Designing a minibinder for a CHRD domain-containing protein

The target is a CHRD domain-containing protein from Alphaproteobacteria.

Target sequence: MSLPKLTTMAAAIAMLAAPAFAEQMMFTADLTPGAEVPPTDSSGSGSADVTVDTDAMTVSWTTTVEGLTGDPVAAHMHGPAEEGENAPPVIDMSDNLMEGSADITEEQIGQLQDGLLYVNVHTAQYPDGEVRGQLKAAE

Starting binder sequence: VAAEASPATLEFFRMDNRIGKRYMPLINAAPKEERIDIIIAMYRELYENAPEMLDQDPDINKEQQLAFYESQIKDYEEKRRQLQ

Predicted complex (target, then binder):
Amino acid sequence: MSLPKLTTMAAAIAMLAAPAFAEQMMFTADLTPGAEVPPTDSSGSGSADVTVDTDAMTVSWTTTVEGLTGDPVAAHMHGPAEEGENAPPVIDMSDNLMEGSADITEEQIGQLQDGLLYVNVHTAQYPDGEVRGQLKAAE
Amino acid sequence: VAAEASPATLEFFRMDNRIGKRYMPLINAAPKEERIDIIIAMYRELYENAPEMLDQDPDINKEQQLAFYESQIKDYEEKRRQLQ
């Protein structure tokens, strides 16, 4: 009596398979009072994780904040600007700060890759921004 | 304990968000050479609409906020001059 021999190649294939084809680019920002222009005297901080889907031409985010002087009243991605410059808002996050998505342009994707977009969180005490951070490619 | 925003401050941010939401797609869709003028127009509209909202605001200083808008206009007018 012989037993059939089975190759375990299916397990290796499953372990080696990347997630199905997502055209995704990932960026992070550390949100600090010192990054504001001018810097704020806040004790707050935060982070943003941003994903671009180049097939859908969408940007999505998850954001955390803590230690702010009050609840966020607005939040945006701004650009193009380097650290030390202010720029207009270009992507609205205000209704969905913690987790949301929006359309993005090819030019804005290039600005993200060049580190020229930043996240800014506004509070009543800091109407022009309490904490800010440039979005940088995730390592 | 974080302080809640006053009703006046919330109305200011409603005005700010309304104007910003109108201008963002205009800026994003415009050719690069036209964007500076659209950005300046946005800050001028904010400058024109903010005093009424901020006159009754206990928290946001009107003069400081108007000076911020003026500084943005000045910075973008300088950028426009540098591109010409």

All structures and binding outcomes described here are computed predictions, not measurements.

Candidate 1. What is the likely effect of mutating the binder's arginine 35 to glutamine? Result: a predicted loss in binding. Arg35, in the binder's second helix, forms a salt bridge with Glu107 on a target helix. Glutamine is shorter and uncharged and only grazes Glu107, so the missing charge pair probably accounts for the loss. The starting sequence remains the best design so far.

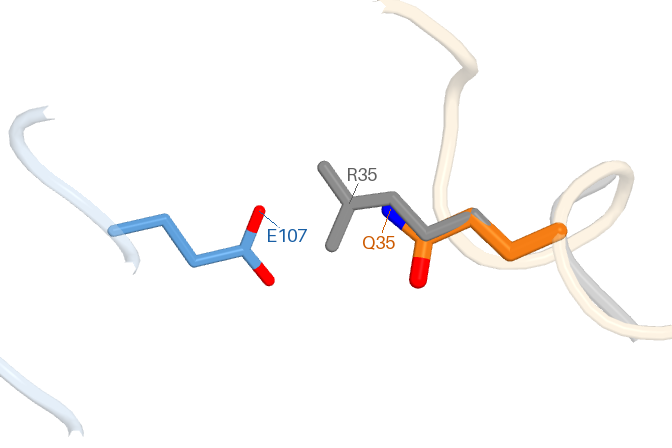
Arginine 35 to glutamine beside target Glu107, with the old side chain in gray, the new one in orange and the target in blue. Throughout, dashed lines are the polar contacts of just the one model drawn; a bond that most other predictions lack is treated as absent in the text.

Candidate 2. Is the variant with leucine 10 changed to valine predicted to out-bind the best design so far? Result: no, it ties. Leu10, in the first helix, just brushes the target's Val73, and the shorter valine makes no lasting contact. So marginal a touch appears to be worth little. Leu10 stays.

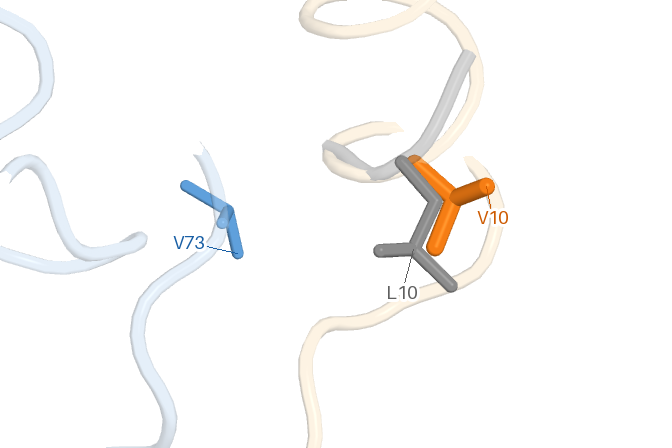
Leucine 10 to valine, shown with target Val73.

Candidate 3. Which direction does the predicted affinity move with methionine 24 to leucine? Result: sharply downward. From the first helix, Met24 lies across the target's Pro89, Val90, Ile91 and Asp92, where a loop runs into a strand. Leucine keeps only Val90, and the binder's Phe13 also loses touch with target Thr123. Both side chains are hydrophobic, so shape is the likely issue: flexible, unbranched methionine can follow a surface that branched leucine cannot. Met24 is retained.

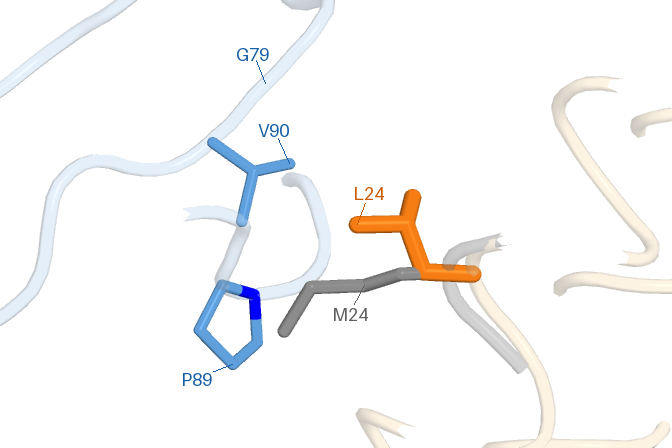
Methionine 24 to leucine, with the old binder superimposed on the new pose and target Gly79, Pro89 and Val90 drawn.

Candidate 4. What does alanine 3 to valine do to the binder's predicted affinity? Result: nothing meaningful; it holds steady. Ala3, in the binder's N-terminal loop, makes a backbone-to-backbone hydrogen bond with target Thr69. Valine preserves that bond, which involves no side-chain atoms, and its extra bulk finds no new partner. The mutation is set aside.

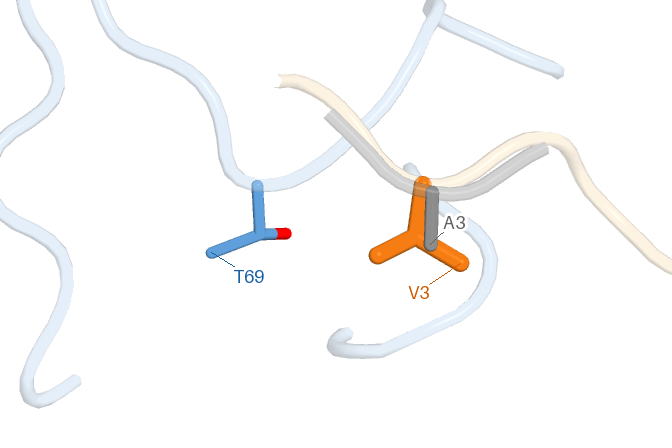
Alanine 3 to valine, shown with target Thr69.

Candidate 5. True or false: alanine 3 to glutamate strengthens predicted binding. Result: false; it is essentially unchanged. This time the backbone hydrogen bond to target Thr69 disappears, leaving only a faint touch. Since the outcome is the same with or without the bond, this end of the binder probably contributes little. Ala3 stays.

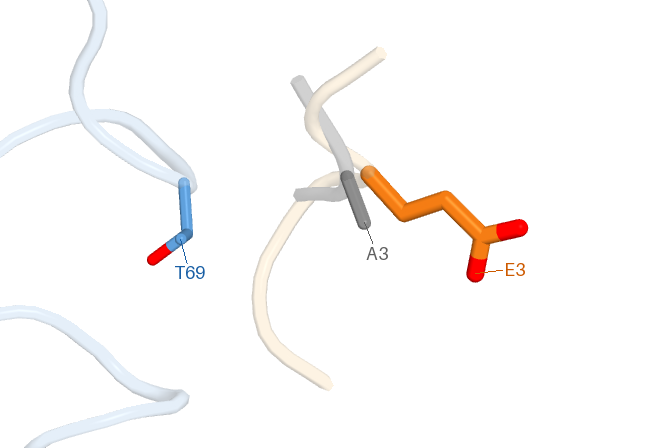
Alanine 3 to glutamate, shown with target Thr69.

Candidate 6. Relative to the best design so far, would phenylalanine 68 to leucine be expected to raise or lower binding? Result: lower it, most likely. Phe68, in the third helix, rests against Asp128 in a target loop. Leucine does too, so the contacts alone do not explain the drop. The broad ring may cover that surface better or help support the binder's own helices. Phe68 is kept.

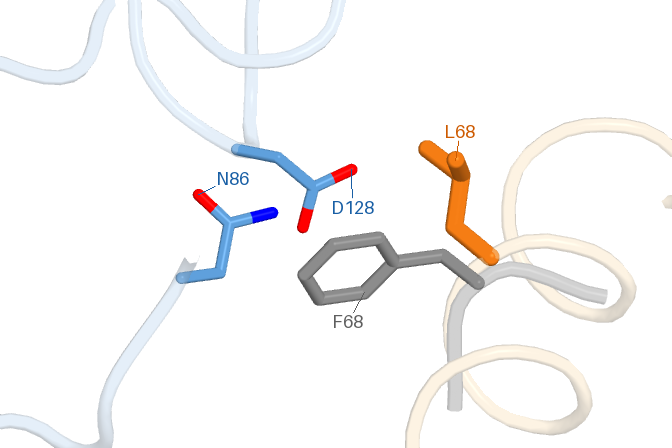
Phenylalanine 68 to leucine, shown with target Asn86 and Asp128.

Candidate 7. What is the likely effect of glycine 20 to asparagine? Result: a predicted gain in binding. Gly20, in the first helix, has no side chain and no stable contact with the target. Asparagine reaches target Pro89, which the binder's Met24 also meets from one helical turn away. Filling that space probably helps, and replacing a flexible glycine may also steady the helix. The design with Asn20 becomes the best so far.

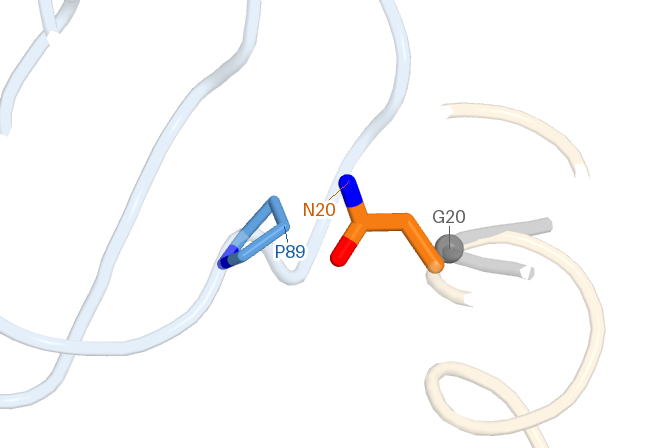
Glycine 20 to asparagine, shown with target Pro89.

Candidate 8. Can the variant with alanine 2 changed to proline out-bind the best design so far? Result: no, the prediction is a tie. In the current design, Ala2 of the N-terminal loop has no consistent target contact. Proline restricts the backbone and skims target Thr69, apparently too lightly to matter. It is not adopted.

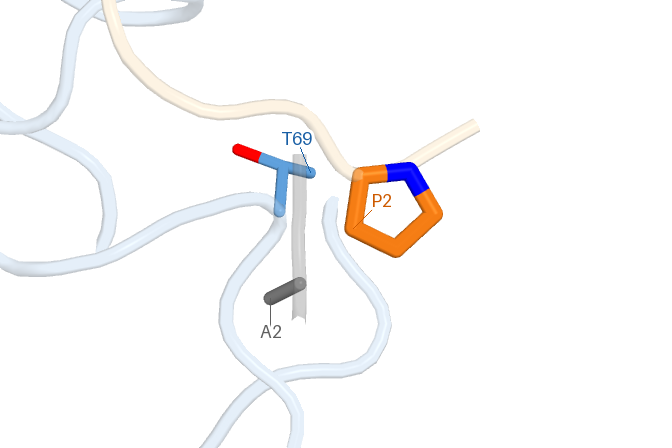
Alanine 2 to proline near target Thr69, with the old binder superimposed on the new pose.

Candidate 9. Which direction does the modelled affinity move with glutamine 72 to histidine? Result: downward. Gln72, in the third helix, sits against Asn86 in a target loop, and histidine keeps that contact. Elsewhere, the binder's Ile27 loses its contact with target Pro88, while its Ala2 gains one with target Gly70. The stiffer ring may shift how the binder sits on the Asn86 loop, trading useful packing for a peripheral touch. Gln72 stays.

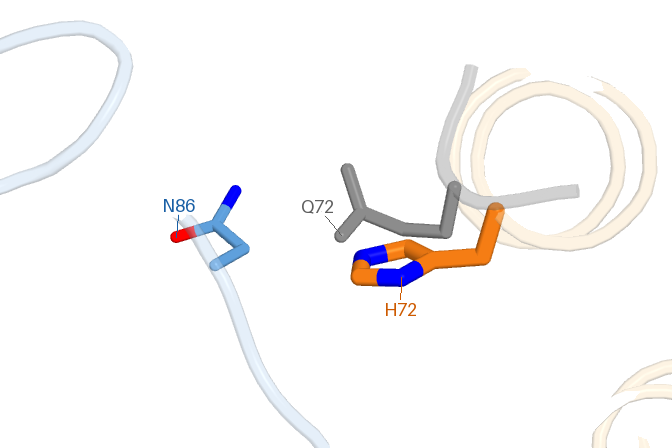
Glutamine 72 to histidine, shown with target Asn86.

Candidate 10. What does lysine 32 to arginine do to the computed affinity? Result: nothing meaningful. Lys32, in the second helix, joins Arg35 in pairing with the target's Glu107. Arginine forms the same salt bridge, which suggests that either long, positive side chain serves here. The design keeps Lys32.

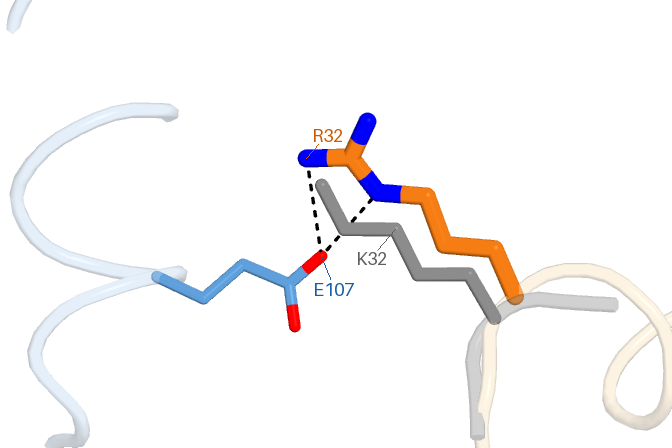
Lysine 32 to arginine, shown with target Glu107.

Candidate 11. True or false: asparagine 28 to arginine is predicted to strengthen binding. Result: false; binding is expected to stay about the same. Asn28, in the first helix, hydrogen-bonds to target Gln108. Arginine gives up that bond and lies against target Thr105 instead, in what looks like an even exchange. The mutation is not carried forward.

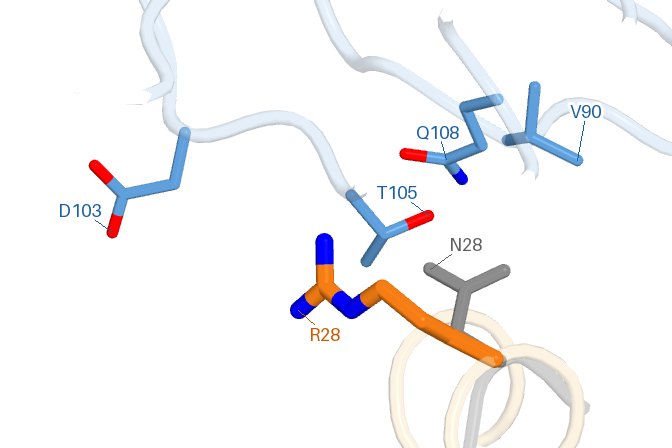
Asparagine 28 to arginine, shown with target Val90, Asp103, Thr105 and Gln108.

Candidate 12. Would phenylalanine 12 to leucine be expected to raise or lower binding, relative to the best design so far? Result: lower it, most likely. Phe12, in the first helix, makes only glancing contact with target Pro127, and leucine loses even that. So small a change hardly explains the result. The ring may also brace nearby binder residues that do face the target. Phe12 remains.

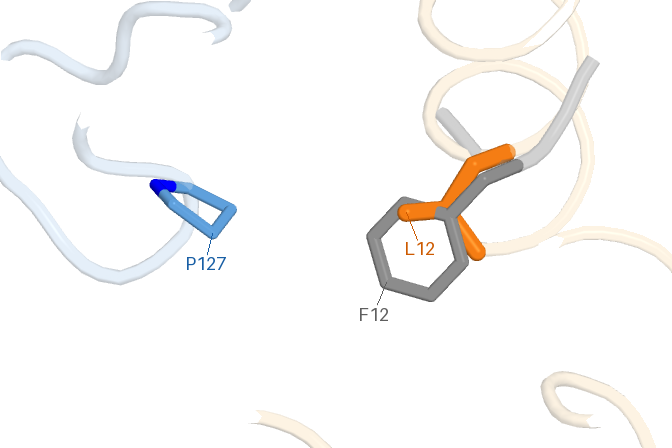
Phenylalanine 12 to leucine, shown with target Pro127.

Candidate 13. What is the likely effect of lysine 79 to histidine? Result: a loss in predicted binding. Lys79, in the third helix, lightly touches the target's Glu85 and Asn86, whereas histidine holds no contact. Lysine makes no salt bridge here, but its positive charge may still attract Glu85, a benefit that the shorter, mostly neutral histidine would give up. Lys79 is kept.

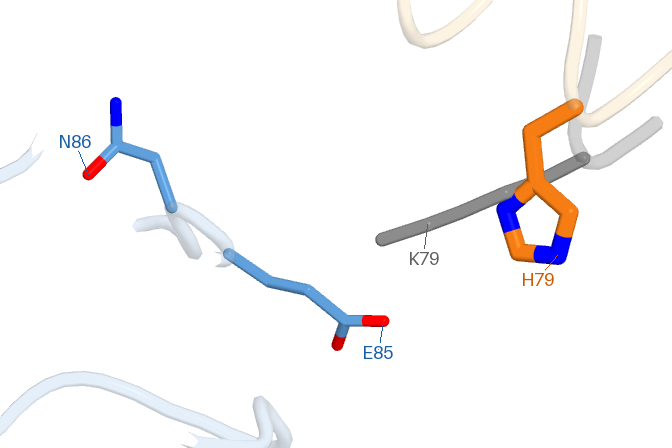
Lysine 79 to histidine, shown with target Glu85 and Asn86.

Candidate 14. Is the variant with asparagine 17 changed to arginine predicted to out-bind the best design so far? Result: yes, it is. Asn17, in the first helix, only just reaches target Asp92. Arginine forms salt bridges with both Asp92 and Asp95, while the binder's Lys21 gives up its own bridge to Asp92. Arginine's length and broad, charged tip suit these neighboring acids, and the exchange appears to be a net gain. Arg17 joins Asn20 in the best design so far.

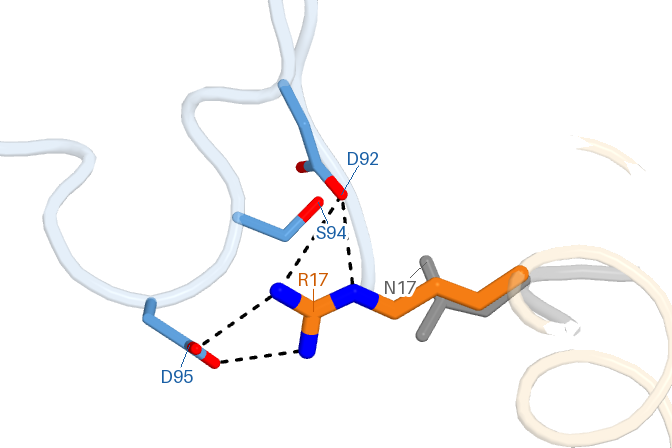
Asparagine 17 to arginine, shown with target Asp92, Ser94 and Asp95.

Candidate 15. Which direction does the predicted affinity move with phenylalanine 13 to tyrosine? Result: downward. Phe13, in the first helix, nestles among the target's Val73, Ala74, His122 and Pro127. Tyrosine keeps these contacts and adds hydrogen bonds to the backbone of Thr123 and Pro127, so the contacts give no evident reason for a loss. Perhaps the hydroxyl crowds the site, or the new bonds fail to repay the cost of removing it from water. Phe13 stays.

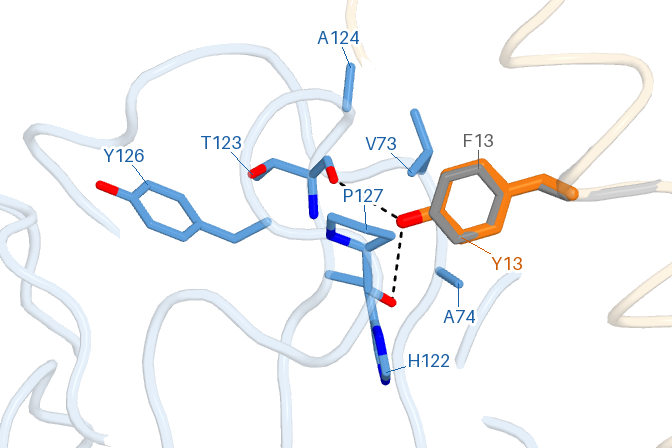
Phenylalanine 13 to tyrosine, shown with target Val73, Ala74, His122, Thr123, Ala124, Tyr126 and Pro127.

Candidate 16. What does alanine 2 to proline do to predicted affinity now that Arg17 is present? Result: nothing meaningful; it holds steady again. Ala2 has no firm target contact, and proline this time brushes target Asp71 instead of Thr69. The changing partner is consistent with a loosely placed N-terminus. Ala2 is left in place.

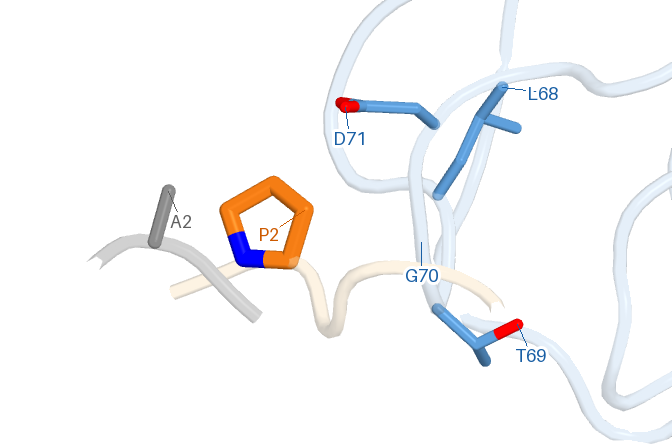
Alanine 2 to proline near target Leu68, Thr69, Gly70 and Asp71, with the old binder superimposed on the new pose.

Candidate 17. True or false: asparagine 28 to glutamine strengthens modelled binding. Result: true, the prediction improves. In the current design, Asn28 only grazes target Val90 and Gln108. Glutamine, longer by one carbon, settles against Thr105. Arginine reached Thr105 without a gain, so that contact is not a full explanation. A neutral side chain of intermediate length may fit better, or asparagine may have had less to lose in this background. Gln28 is carried forward.

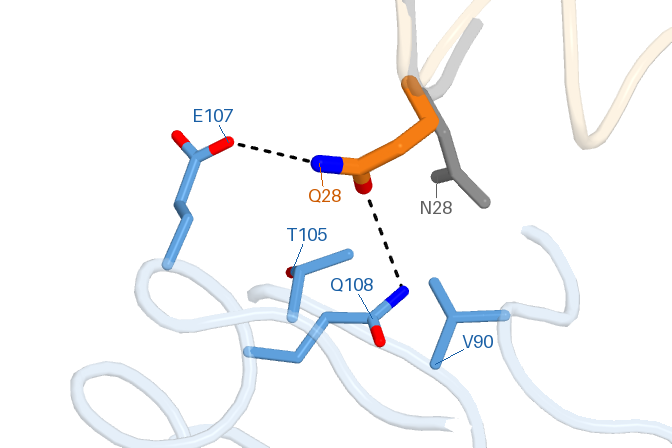
Asparagine 28 to glutamine, shown with target Val90, Thr105, Glu107 and Gln108.

Candidate 18. Relative to the best design so far, would phenylalanine 13 to glutamate be expected to raise or lower binding? Result: lower it, and by a large margin. Glutamate keeps contact with target Val73 but loses Ala74, His122 and Pro127. The binder's Arg17 gains a contact with target Ser94, which evidently does not compensate. Removing the ring and placing a charge against a largely nonpolar patch probably both hurt. Phe13 is retained.

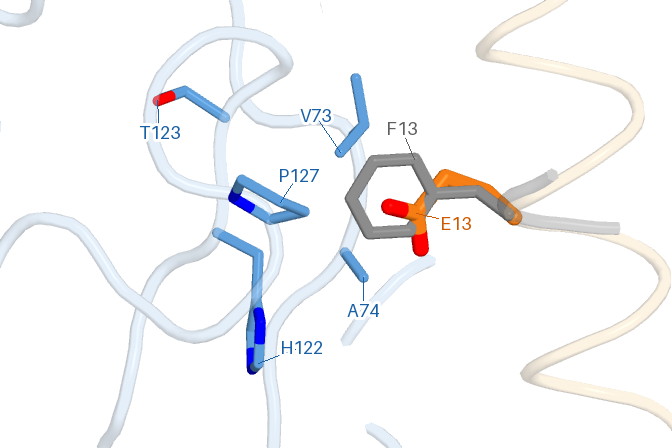
Phenylalanine 13 to glutamate, shown with target Val73, Ala74, His122, Thr123 and Pro127.

The best design overall is candidate 17, which combines glycine 20 to asparagine, asparagine 17 to arginine and asparagine 28 to glutamine, all in the first helix. It is predicted to bind far better than the starting design, and its interface is modelled with confidence.

Final binder sequence: VAAEASPATLEFFRMDRRINKRYMPLIQAAPKEERIDIIIAMYRELYENAPEMLDQDPDINKEQQLAFYESQIKDYEEKRRQLQ

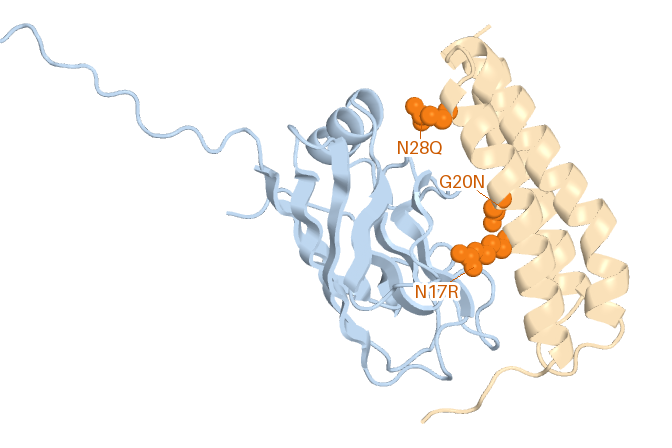
The whole final complex, with the target in pale blue, the binder in pale orange and the side chains that differ from the start as orange spheres.

What does this target want from a binder? The predictions favor a first helix anchored by precisely shaped hydrophobic side chains: Phe13 against target Val73, Ala74, His122 and Pro127, and Met24 across target Pro89, Val90 and Ile91. On the same helix, they favor the neutral amides of Asn20 and Gln28, which reach target Pro89 and Thr105.

The target's acidic patches are predicted to suit long, positive side chains. These are arginine at binder position 17 for Asp92 and Asp95, arginine at 35 and either lysine or arginine at 32 for Glu107, and lysine at 79 near Glu85. The predictions also prefer phenylalanine at binder positions 12 and 68, by target Pro127 and Asp128, and glutamine at 72 against target Asn86. Binder Ile27, Ile39 and Met42 gather around target Pro88 in the final model, but their importance is untested.

The changes to avoid most are glutamate at binder position 13 and leucine at 24, which bring the largest predicted losses. The predictions also disfavor tyrosine at 13 despite its added hydrogen bonds, leucine at 12 or 68, glutamine at 35, and histidine at 72 or 79. The mutations tried at positions 2, 3 and 10 offer no predicted benefit.